# Fitting a nanobody to a putative replication termination protein

How can one small binding surface accommodate charged side chains, hydrophobic patches and exposed backbone at once? That was the problem posed by a helix-and-loop site on the putative replication termination protein of Jenstvirus jenst. All structures and binding changes described here were computed, not measured.

Target sequence, possibly a single domain: MMKRNNRERNFLTKQRAFLKVYLITKIKKGRSYGLQLARELADEFIRDGFVPTSAEVYRSLDELVEQGIVSRHTQLQEGTEKKPIIIYKISDLHRADSYLQLVQQDLKRSQRLIEKALKDNFHK

Starting nanobody: QVQLVESGGGLVQAGGSLRLSCAASGFLFGLLLNAWYRQAPGKEREWVAAIFDDEDTTKYADSVKGRFTISRDNAKNTVYLQMNSLKPEDTAVYYCYVSGYREYWGQGTQVTVSA

Numbering is sequential along each chain and follows no antibody scheme. Every substitution was made in the nanobody, and each round was compared with the parent sequence, the best design up to that point.

## Round 1: A35I, G100I, Y101W

A35 in CDR1 grazed target I46. In CDR3, the backbones of G100 and Y101 hydrogen-bonded to target S54 and T53, respectively, and Y101 rested against target A55. In this variant, predicted recognition of the target was far poorer. No reliable binding arrangement emerged. All three replacements added bulk, so crowding was plausible, though its source was unclear.

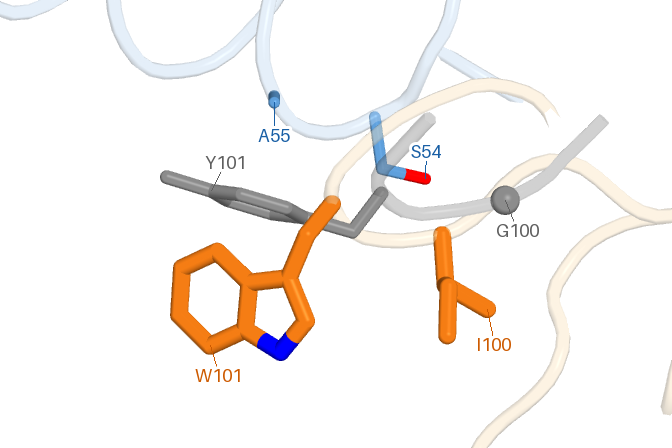
Y101W and G100I near target S54 and A55, with old side chains gray, new ones orange and target residues blue. These views use one predicted model apiece and draw its polar contacts as dashes; a bond that most other predictions lack is treated as absent in the text.

## Round 2: F52H, R102H, E103D

F52 in CDR2 lay against target R39 and D43. In CDR3, R102 brushed target T53 and E103 leaned on it. With these substitutions, computed binding would probably be about the same. H52 hydrogen-bonded to target D43, while binder D54 lost its salt bridge to target R39, so gains and losses may have cancelled.

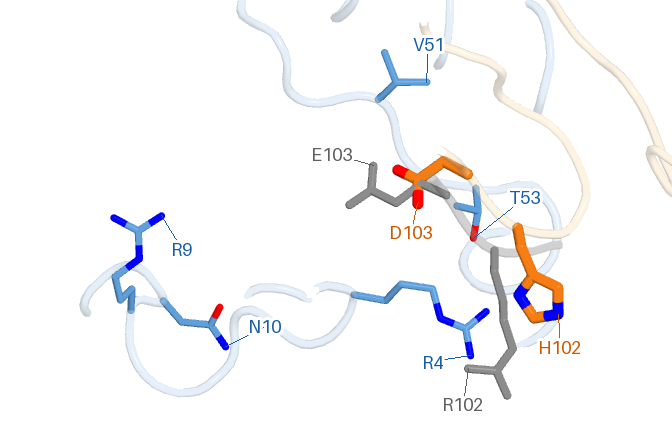
E103D and R102H with target R4, R9, N10, V51 and T53.

## Round 3: K59N, Y97I

K59 in CDR2 formed a salt bridge with target D43, and Y97 in CDR3 touched target V51. Once both were replaced, binding was predicted to be much poorer. The complex could not be modelled reliably. Asparagine cannot supply lysine's positive charge, a possible cause, although the two substitutions were not separated.

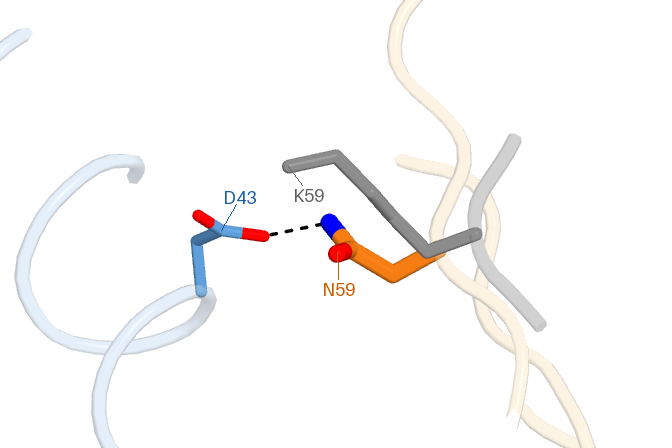
K59N beside target D43.

## Round 4: L32E

L32 in CDR1 nestled against target A38, R39 and A42. Relative to the parent sequence, modelled binding deteriorated sharply. No dependable pose was found. Despite the nearby arginine, this patch of helix apparently favored a hydrocarbon over a carboxylate, which is costly to strip of water.

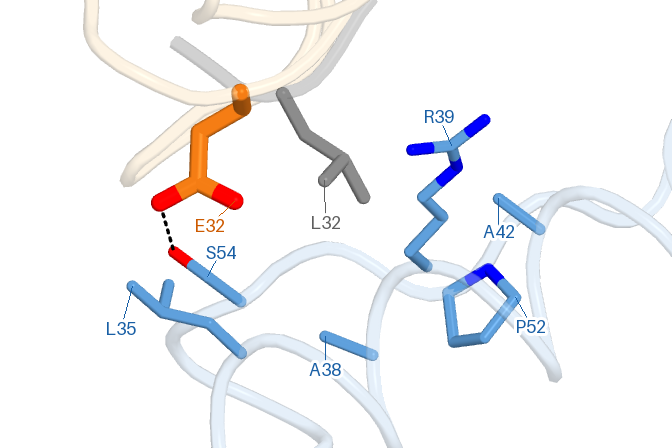
L32E among target L35, A38, R39, A42, P52 and S54.

## Round 5: G100L

G100 held target S54 through backbone hydrogen bonds. The computed verdict on G100L was greatly reduced binding. The nanobody had no well-defined placement. Leucine may have crowded the CDR3 loop or disfavored the shape needed for backbone pairing.

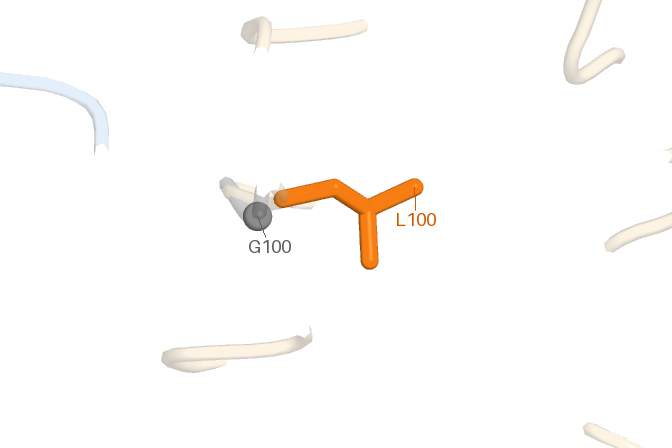
G100L, with no target residue close enough to be drawn.

## Round 6: D53S, D54L, S99G

D53 and D54 in CDR2 formed salt bridges with target R39, while S99 in CDR3 skimmed target V51, P52 and T53. In this variant, predicted recognition was far weaker. Its docking was uncertain. Removing the arginine's acidic partners could explain this, as could a glycine loosening CDR3.

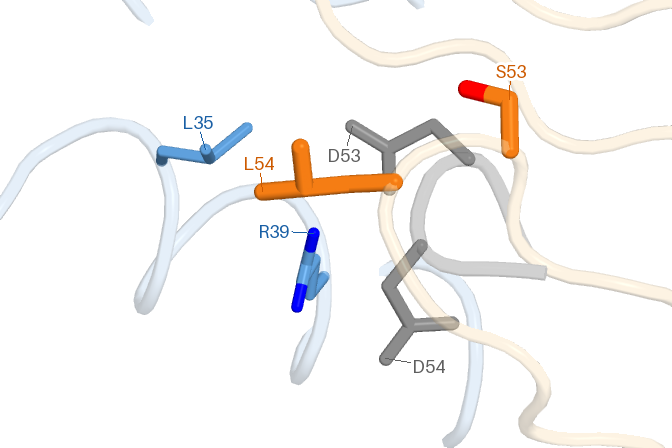
D54L and D53S near target L35 and R39, with the variant laid onto the earlier design's pose.

## Round 7: S99Y

S99 made only glancing contact with the target loop from V51 to T53. With tyrosine there, modelled binding would probably be severely compromised. No convincing complex formed, suggesting that the space beside the loop could not hold an aromatic ring.

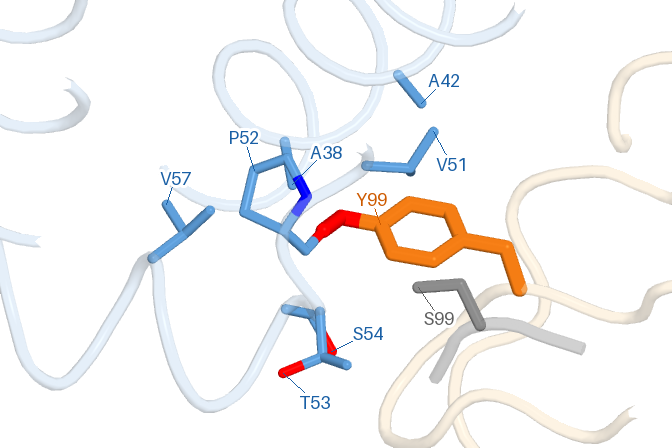
S99Y with target A38, A42, V51, P52, T53, S54 and V57.

## Round 8: A35P, E103D

A35 lightly touched target I46, and E103 rested on target T53. After these substitutions, binding was expected to be much poorer. The pose was unresolved. Because E103D had been tolerated in round 2, suspicion fell on proline, which lacks a backbone NH and can disrupt a strand.

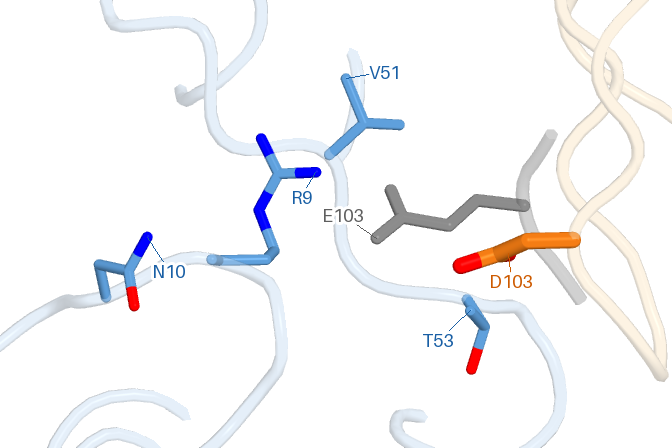
E103D with target R9, N10, V51 and T53.

## Round 9: Y97R, G100A

Y97 contacted target V51, and G100 paired with target S54. Against the parent sequence, predicted binding persisted essentially unchanged. R97 still touched target V51 and hydrogen-bonded to the backbone of target G49, while binder E103 lost contact with target T53. A100 kept the backbone bonds, so a methyl group seemed to fit where leucine had not. Neither substitution was retained.

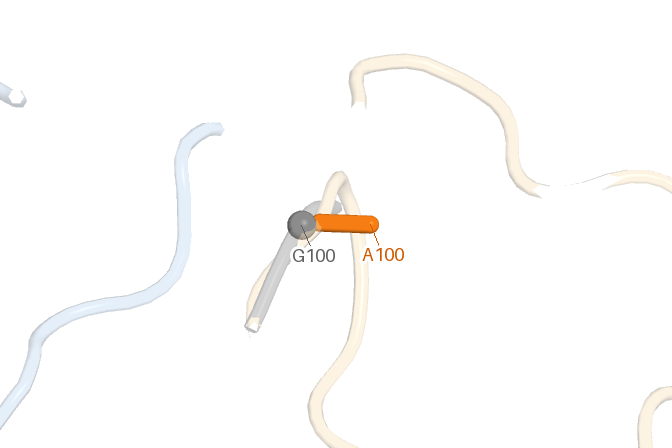
G100A, with no target residue within drawing range.

## Round 10: L32I, S99N, G100A

L32 covered target A38, R39 and A42, S99 grazed the target loop, and G100 bonded to target S54. The predicted verdict was improved binding. I32 touched target A38, R39, T53 and S54, and A100 preserved the backbone pairing. N99 hydrogen-bonded to the backbone of target V51 and P52, chemistry well suited to a compact amide. No substitution could be credited alone, and all three entered the parent sequence.

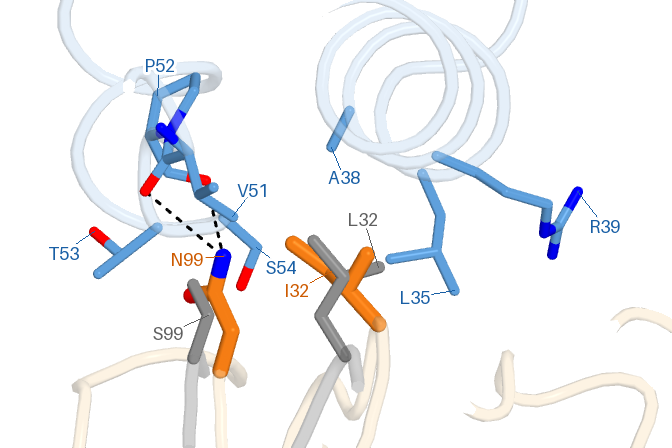
L32I and S99N with target L35, A38, R39, V51, P52, T53 and S54.

## Round 11: A100Q, Y101L

A100 paired with target S54, while Y101 made backbone hydrogen bonds along target T53 to A55 and lay against A55. In this variant, computed recognition was far poorer. No trustworthy pose remained. The result matched a size limit at binder position 100, although losing the neighboring ring may also have mattered.

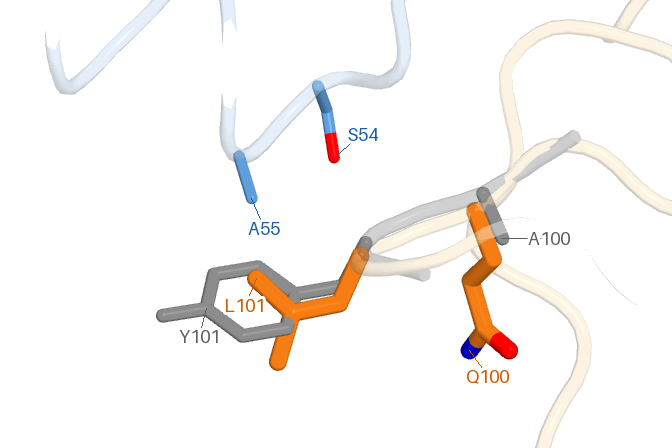
Y101L and A100Q beside target S54 and A55.

## Round 12: F52Y, N99D

F52 spanned target R39, A42 and D43, and N99 bonded to the backbone of target V51 and P52. With both replaced, predicted binding would probably be badly compromised. Y52 gained a hydrogen bond to target D43 but left A42, and D99 lost the bonds to the loop. Aspartate cannot donate to backbone carbonyls as asparagine can, which offered a plausible but unisolated cause.

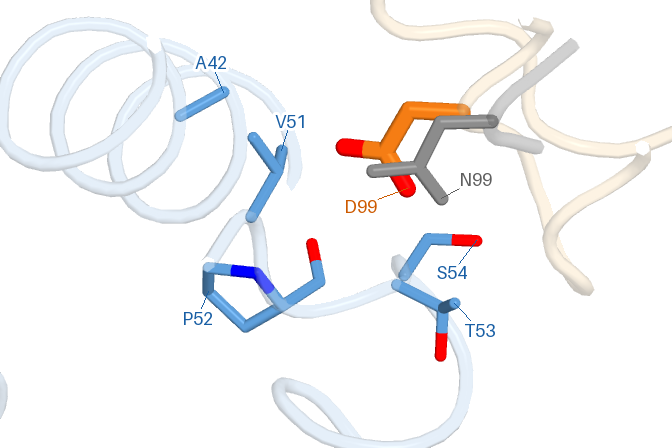
N99D with target A42, V51, P52, T53 and S54.

## Round 13: K59L, N99F

K59 engaged both the carboxylate and backbone of target D43, while N99 bonded to the target loop. With these substitutions, modelled binding was likely to be far poorer. The complex was poorly defined. Both replacements removed polar partners, and phenylalanine may have crowded the loop as tyrosine apparently had.

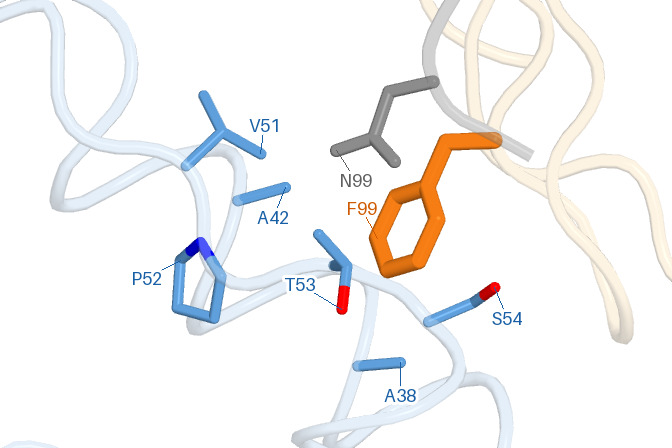
N99F with target A38, A42, V51, P52, T53 and S54.

## Round 14: Y101F

Y101 touched target A55 and used its backbone to bond with target T53, S54 and A55. Relative to the parent sequence, computed binding held steady. F101 kept these interactions, so the hydroxyl appeared dispensable. Tyrosine stayed in the parent sequence.

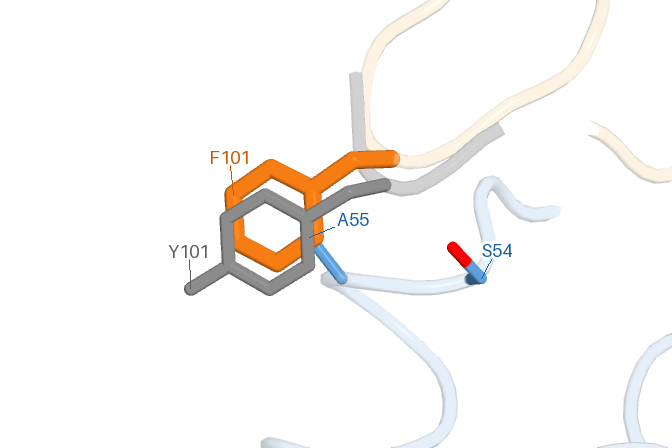
Y101F beside target S54 and A55.

## Round 15: E55D

E55 in CDR2 had no persistent contact with the target. The modelled verdict on E55D was improved binding. D55 formed a salt bridge with target R39, although binder N99 lost its hydrogen bond to target V51. Since the charge was unchanged, the shorter side chain probably positioned it better. E55D was carried forward.

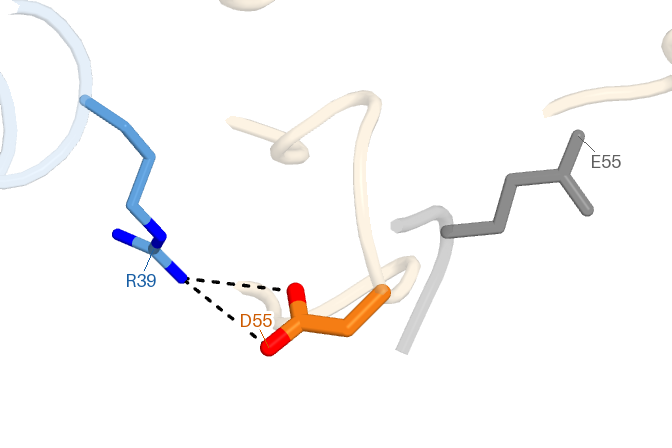
E55D near target R39, with the old binder laid onto the new pose.

## Round 16: F52L, D54W, N99T

F52 lay on target R39, A42 and D43, D54 formed a salt bridge with target R39, and N99 bonded to target P52. In this variant, predicted recognition was much poorer. L52 lost steady contact, and W54 touched target R39 without pairing with its charge. Binder D62 also lost a salt bridge to target R47. T99 kept the bond to target P52, which pointed tentatively to the CDR2 changes.

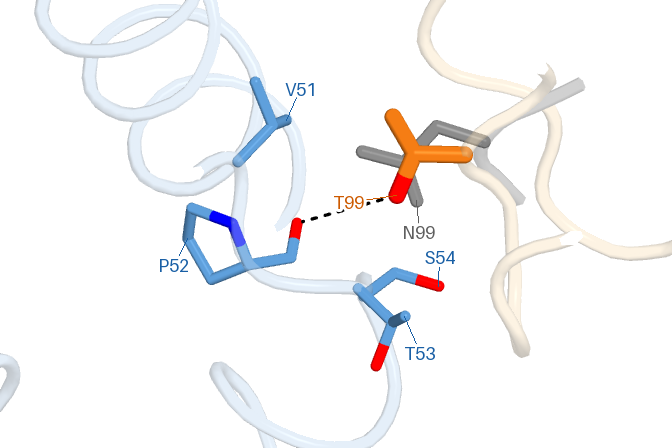
N99T with target V51, P52, T53 and S54.

## Round 17: G30D, T57S

The backbone of G30 in CDR1 hydrogen-bonded to target S54, and T57 in CDR2 just reached target R39. With these substitutions, computed binding would probably be improved. D30 touched target L35 and hydrogen-bonded to target S54 and Y58, whose hydroxyls suit a carboxylate. S57 hydrogen-bonded to target R39. These gains apparently outweighed some lost bonding between CDR3 and target S54. Their shares were unknown, and both substitutions were retained.

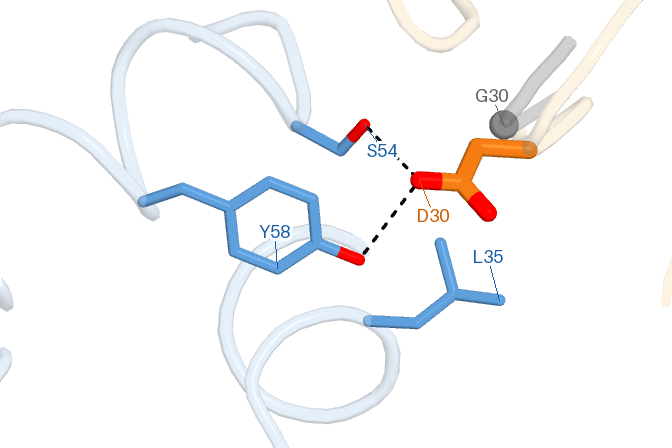
G30D with target L35, S54 and Y58.

## Round 18: I32M

I32 sat against target L35 and R39. With methionine there, binding was predicted to be poorer. M32 contacted target A38, R39 and A42 instead, while binder D30 lost its bond to target Y58 and binder L33 left target I46. The longer side chain may have displaced its CDR1 neighbors, and isoleucine was kept.

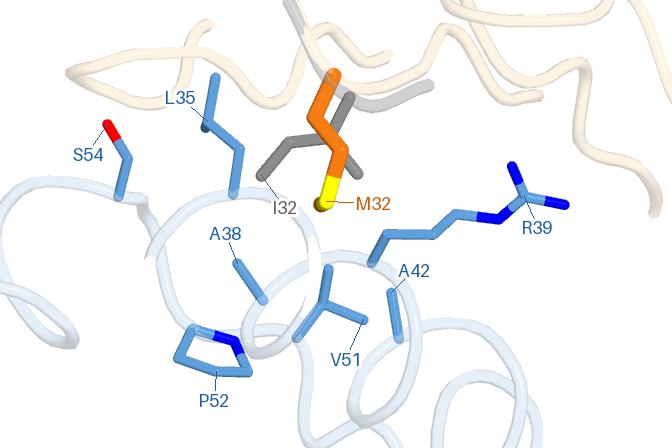
I32M with target L35, A38, R39, A42, V51, P52 and S54.

## What the target favors

The best design came from round 17 and carried G30D, L32I, E55D, T57S, S99N and G100A. Its interface was modelled with confidence, and its predicted binding was far better than that of the starting nanobody.

Final sequence: QVQLVESGGGLVQAGGSLRLSCAASGFLFDLILNAWYRQAPGKEREWVAAIFDDDDSTKYADSVKGRFTISRDNAKNTVYLQMNSLKPEDTAVYYCYVNAYREYWGQGTQVTVSA

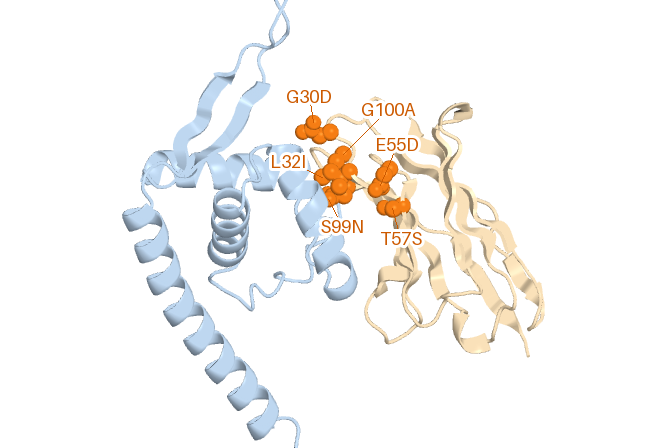
The final complex, with the target pale blue, the binder pale orange and side chains that differ from the start as orange spheres.

Along the target helix, the predictions favored surrounding R39 with short acidic and polar groups, here binder D54, D55 and S57, and pairing D43 with binder K59. They favored hydrophobic cover alongside: binder I32 against target L35 and R39, and binder F52 across target R39, A42 and D43. Binder L33 and W47 covered target I46, and binder D62 paired with target R47, though these three positions were never varied.

Around the target loop, the predictions favored a compact, neutral hydrogen-bond donor at binder position 99, glycine or alanine at 100, and an aromatic ring at 101. Aspartate at binder position 30 suited target S54 and Y58. They argued against a carboxylate at binder position 32, bulk at 99 or 100 and, less certainly, replacing A35 or removing the charged partners of target R39 and D43.